Our target was a glutaredoxin from Gammaproteobacteria, a member of a family of small proteins known for thiol-disulfide exchange.

Here is its sequence: MAKIEIYTKHYCPHCKAAKHTLKRLGLTYREIEVSDNPTRLNEMKNRSQRRTVPQIFVGDHHVGGNDDLVASIRSGNFEQILERQGITHNAK

The site lay mostly on target loops, with K9 through C12 in one stretch, S35 and D36 in another, and R51 through V53 in a third. P13 and K16 added a helical edge.

The binder was a nanobody, numbered here sequentially along its chain, and it began as: EVQLVESGGGLVQPGRSLTLSCAASGFTFDDYAMGWYRQAPGKQRELVAAIYHTFTYYADSVKGRFTISRDNAKNSIYLQMNSLRPEDTALYYCAADNIITGTMYWGQGTQVTVSS

At the outset, the binder surrounded target Y11 with A33, L47, A50, D97 and I99. Binder D97 also hydrogen-bonded to that tyrosine and formed a salt bridge with target K9. Binder L47 and Y57 rested on target H10, with Y57 adding a hydrogen bond, while binder Y52 lay against target P13. From the framework, Y37 hydrogen-bonded to the backbone of target S35, and the backbone of L47 to target D36.

All the structures and effects here were computed, and none was confirmed by experiment.

## I99L in CDR3

Predicted affinity for the I99L variant went up. Both the old isoleucine and the new leucine sat against target Y11, so the partner was unchanged. Leucine has the same size but branches farther from the backbone, which may have fitted the aromatic ring better. This variant became the working design.

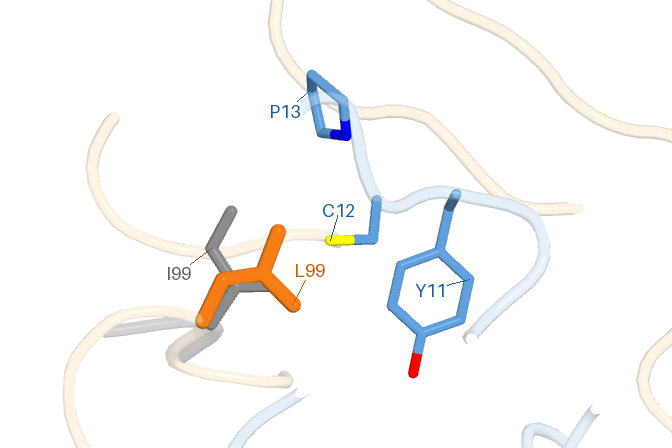
The I99L swap is shown with the old side chain in gray, the new one in orange, and target Y11, C12 and P13 in blue. Each close-up shows one of several predicted models, with close polar atoms joined by dashes; the text goes by what most predictions agree on, which may be fewer bonds.

## F55I in CDR2

Taken on its own, F55I appeared to favor predicted binding. The phenylalanine had leaned on target Y11, whereas the isoleucine met target P13, and binder L47 gained packing against target D36. A compact aliphatic group plausibly suited the nonpolar proline ring and let its neighbors settle. The swap was carried forward alongside I99L.

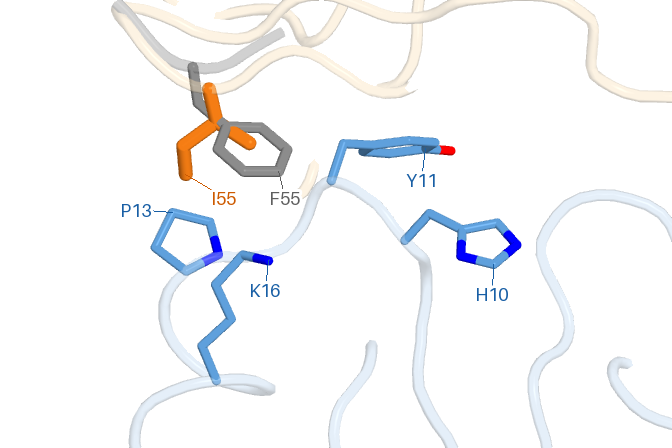
Here F55I appears with target H10, Y11, P13 and K16.

## L99A in CDR3

With L99A, the modelled affinity of the binder for the target fell sharply. Leucine had covered part of target Y11, and with alanine the binder could no longer be placed reliably, leaving no new contacts to read. A lone methyl group was probably too short to fill that hydrophobic space. Leucine stayed.

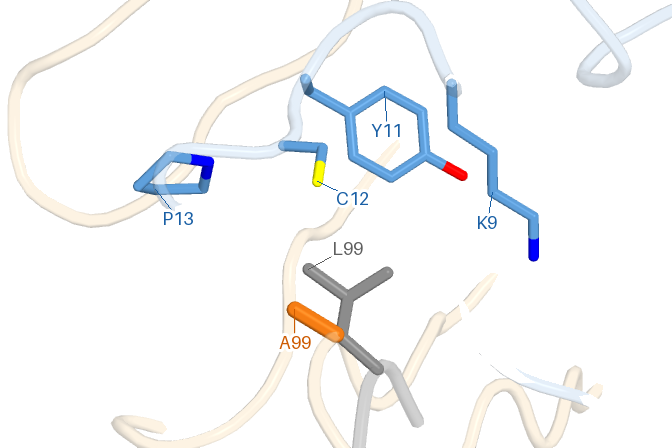
This view shows L99A with target K9, Y11, C12 and P13.

## T101Y in CDR3

Predicted affinity for the T101Y variant dropped steeply. Threonine had only grazed target R51 and T52, yet the tyrosine variant gave no trustworthy complex. Perhaps the large ring crowded the target or disturbed CDR3, since a light contact need not mean spare room. The working design kept threonine.

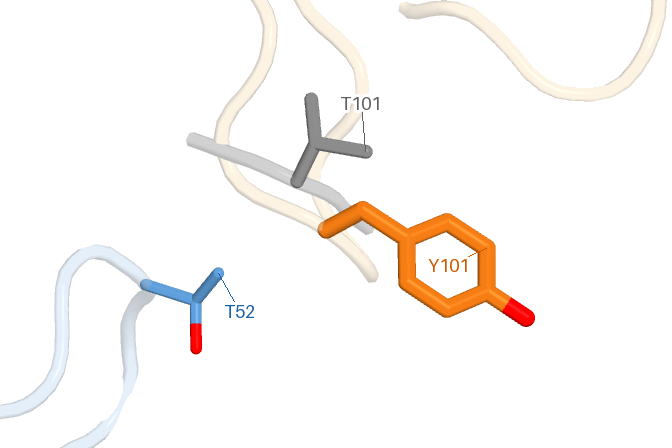
The T101Y swap is drawn beside target T52.

## T101Q in CDR3

By itself, T101Q appeared to disfavor binding in the prediction. Glutamine brushed target R51 and T52 just as threonine had, so the contacts did not explain the loss. One possibility is that a longer, more flexible side chain cost some order in the loop and bought nothing in return. The swap was set aside.

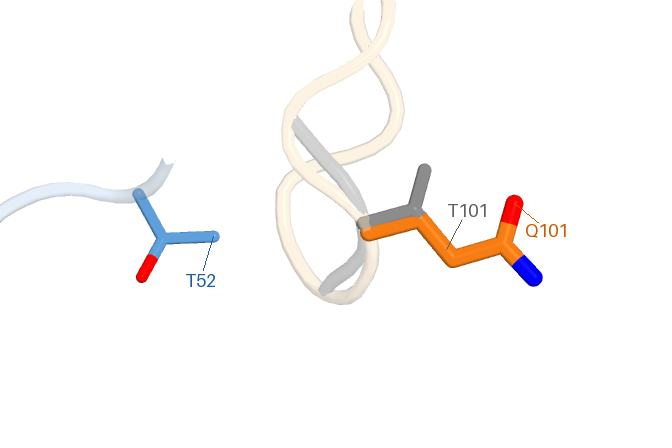
The T101Q swap is shown with target T52.

## I100R in CDR3

With I100R, the computed affinity rose substantially. Isoleucine and arginine each made only glancing contact with target T52, and no new bond accounted for the gain. A charged side chain may simply have suited this polar rim better than a greasy one. R100 joined I55 and L99 in the working design.

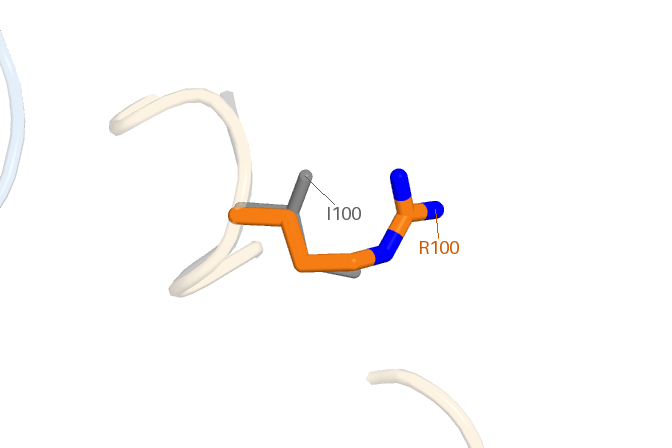
The I100R swap appears with no target residue close enough to draw.

## H53K in CDR2

Predicted affinity for the H53K variant stayed about the same. Neither histidine nor lysine held a lasting contact with the target, so the added positive charge apparently had little to act on. The working design was left as it was.

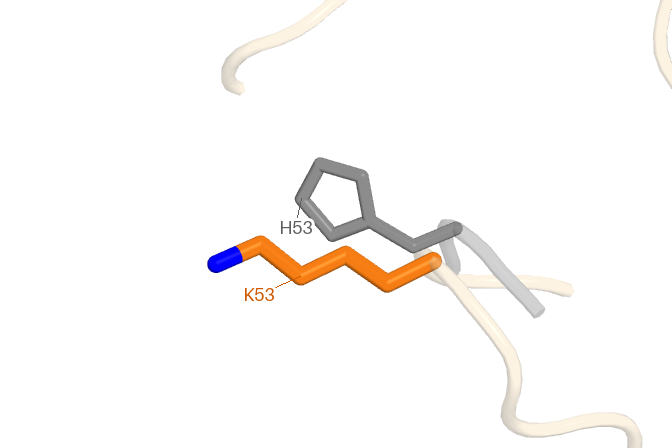
This close-up shows H53K, with no target residue near enough to include.

## H53E in CDR2

Taken alone, H53E appeared to favor modelled binding. Where histidine had no persistent partner, glutamate just reached target P13, and binder I55 picked up packing against target K16. A small shift of CDR2 could explain this. Attraction to that lysine was also conceivable, but no salt bridge appeared, and a positive charge at 53 had done no evident harm. E53 entered the working design.

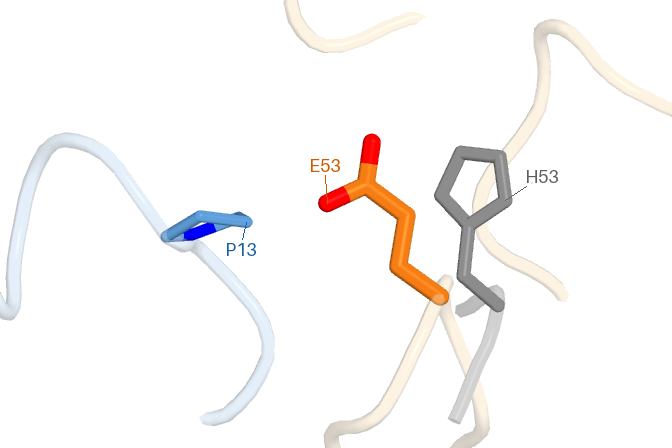
Here H53E is drawn with target P13.

## Y57S in CDR2

With Y57S, the binder's expected affinity for the target fell. The tyrosine ring had lain against target H10, which serine only skimmed, and binder L47 lost its own packing on that histidine. The ring therefore seemed to support a small cluster around H10 that a short polar side chain could not maintain. Tyrosine was retained.

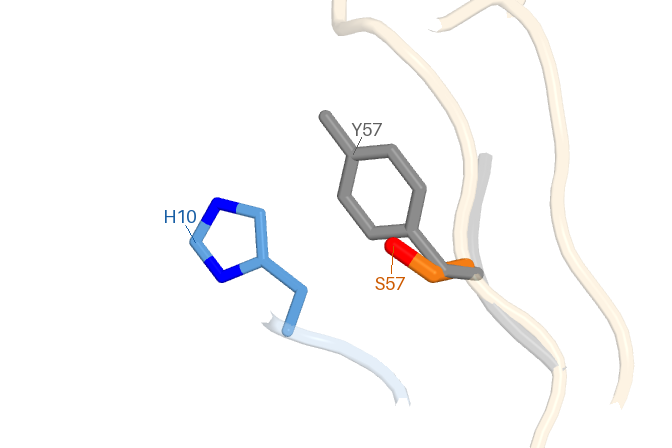
This view shows Y57S with target H10.

## L99T in CDR3

Predicted affinity for the L99T variant went down. By now, leucine in the working design touched both Y11 and C12 of the target, and threonine kept only Y11. Being shorter and more polar, it probably filled this patch less completely. The swap was not kept.

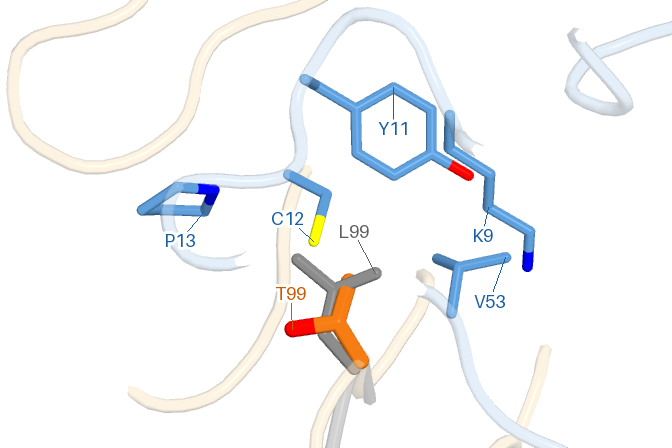
The L99T swap appears among target K9, Y11, C12, P13 and V53.

## L99Y in CDR3

On its own, L99Y appeared to disfavor predicted binding strongly. Tyrosine kept the contact with target C12 and reached P13 and H14, but it gave up Y11. The ring was perhaps too large for the space leucine had occupied, and its new neighbors apparently did not make up for the one it lost. Leucine remained in place.

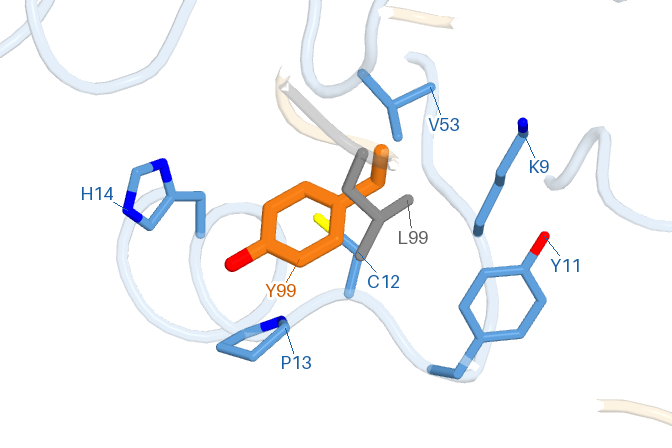
The L99Y swap is shown with target K9, Y11, C12, P13, H14 and V53.

## D97I in CDR3

With D97I, the computed affinity plunged. Aspartate had paired with the charge of target K9 while hydrogen-bonding to and resting against target Y11. The isoleucine variant had no dependable bound arrangement. A hydrocarbon side chain can supply neither polar interaction, which was the likely trouble, and aspartate stayed.

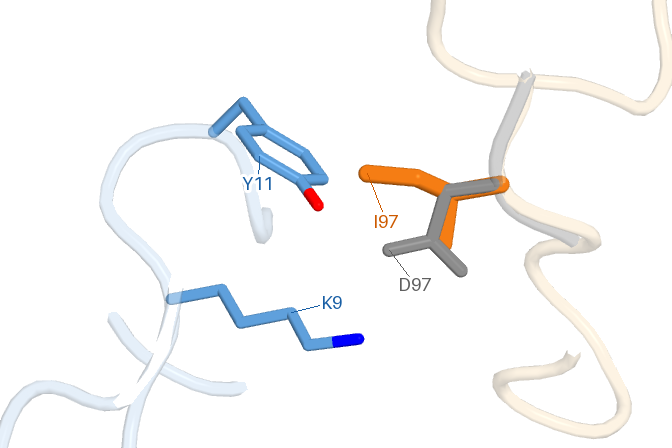
The D97I variant is laid onto the earlier design's pose, with target K9 and Y11.

## D97G in CDR3

Predicted affinity for the D97G variant went far down. Again the binder's position was too uncertain to compare with aspartate's hold on target K9 and Y11. Glycine has no side chain to clash, so losing the carboxylate offered a better common explanation than isoleucine's bulk, though a looser backbone may have contributed. The working design did not change.

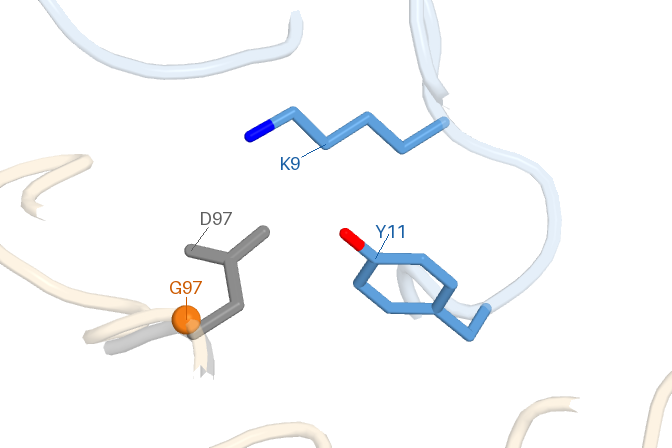
The D97G variant is overlaid on the earlier design's pose beside target K9 and Y11.

## Y57K in CDR2

Taken by itself, Y57K appeared to weaken modelled binding greatly. Lysine still lay along target H10, but binder L47 lost that histidine and binder I55 lost target K16. A flexible, charged chain was presumably a poor substitute for a flat ring in supporting the surrounding interface. This swap was dropped.

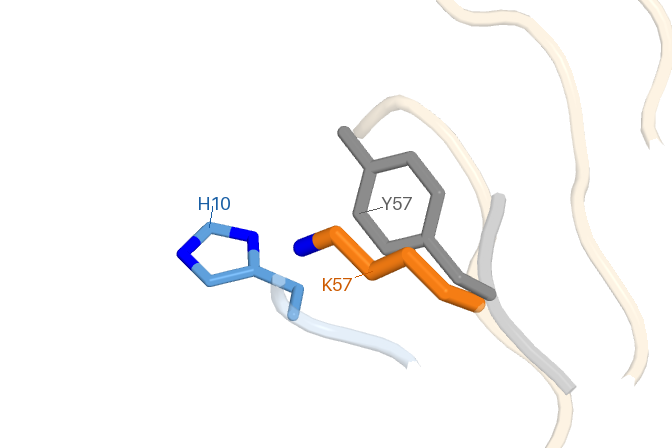
Here Y57K appears beside target H10.

## R100G in CDR3

With R100G, the predicted affinity of the binder fell. Both residues made only faint contact with target T52, so the contacts again said little about this position. Glycine may have loosened CDR3, or removed a longer-range benefit of arginine's charge. Arginine was kept.

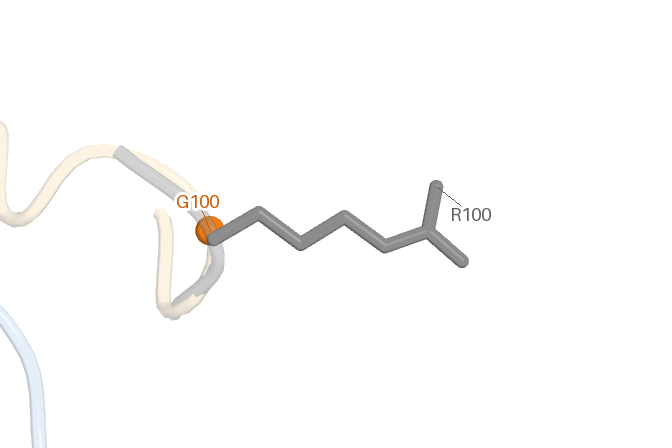
The R100G swap is shown without target residues, none being close enough to draw.

## Y57F in CDR2

Predicted affinity for the Y57F variant was essentially unchanged. Phenylalanine sat against target H10 as tyrosine had, and the starting design's hydrogen bond there was already absent from the working design. Together with the serine and lysine results, this suggested that the ring mattered and the hydroxyl was dispensable. Tyrosine stayed.

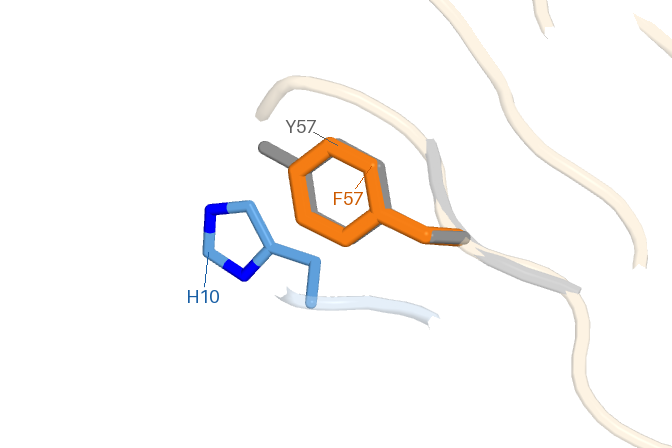
This close-up shows Y57F with target H10.

## T101D in CDR3

Taken on its own, T101D appeared neutral for computed binding. Threonine's light touch on target R51 and T52 gave way to a hydrogen bond from the aspartate's backbone to R51, with no salt bridge. So a new bond did not guarantee a gain. Aspartate's small size may explain why it was tolerated where glutamine and tyrosine were not. Threonine was retained.

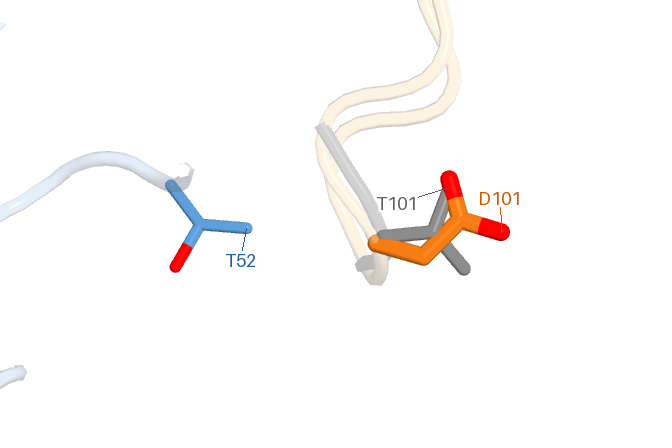
The T101D swap is drawn with target T52.

## D97S in CDR3

With D97S, the expected affinity for the target fell heavily. In place of aspartate's bonds to target K9 and Y11, there was no reliable complex to inspect. Serine can hydrogen-bond, but it is shorter and uncharged, so polarity alone seemed insufficient here. The working design kept aspartate.

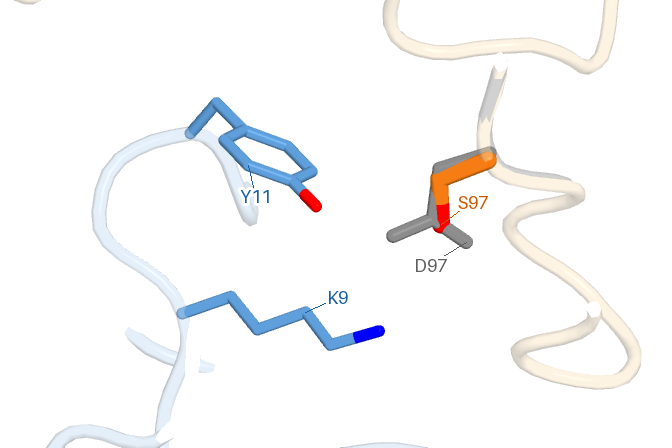
The D97S variant is placed on the earlier design's pose, with target K9 and Y11.

## The resulting design

The best design overall carried H53E, F55I, I99L and I100R. Its predicted binding was far better than that of the start, and its interface was modelled with confidence.

Its sequence was: EVQLVESGGGLVQPGRSLTLSCAASGFTFDDYAMGWYRQAPGKQRELVAAIYETITYYADSVKGRFTISRDNAKNSIYLQMNSLRPEDTALYYCAADNLRTGTMYWGQGTQVTVSS

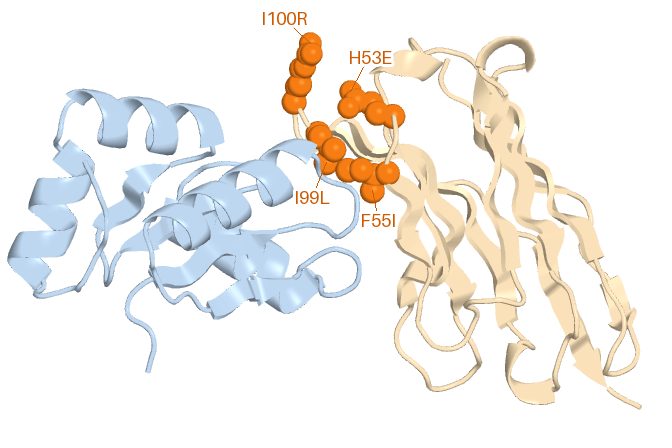
The whole final complex is shown with the target in pale blue, the binder in pale orange, and the side chains that differ from the start as orange spheres.

So what did this target want from a binder? The predictions favored a close hold on target K9 through P13, centered on Y11. That meant aspartate at binder 97, engaging target K9 and Y11, and leucine at binder 99, fitting against target Y11 and C12. They also favored an aromatic ring at binder 57 for target H10, and isoleucine over phenylalanine at binder 55, where it ultimately touched target Y11, P13 and K16. Binder A33, Y37, L47, A50 and Y52 completed the surface, along with a backbone hydrogen bond from G102 to target R51, though none of these was varied.

At the binder's rim, the predictions favored glutamate at 53, arginine at 100, and a small polar residue such as threonine or aspartate at 101, for reasons the contacts left less clear. They argued against removing the carboxylate at 97, shrinking or enlarging the leucine at 99, giving up the ring at 57, putting glycine or isoleucine at 100, or placing a long or bulky side chain at 101.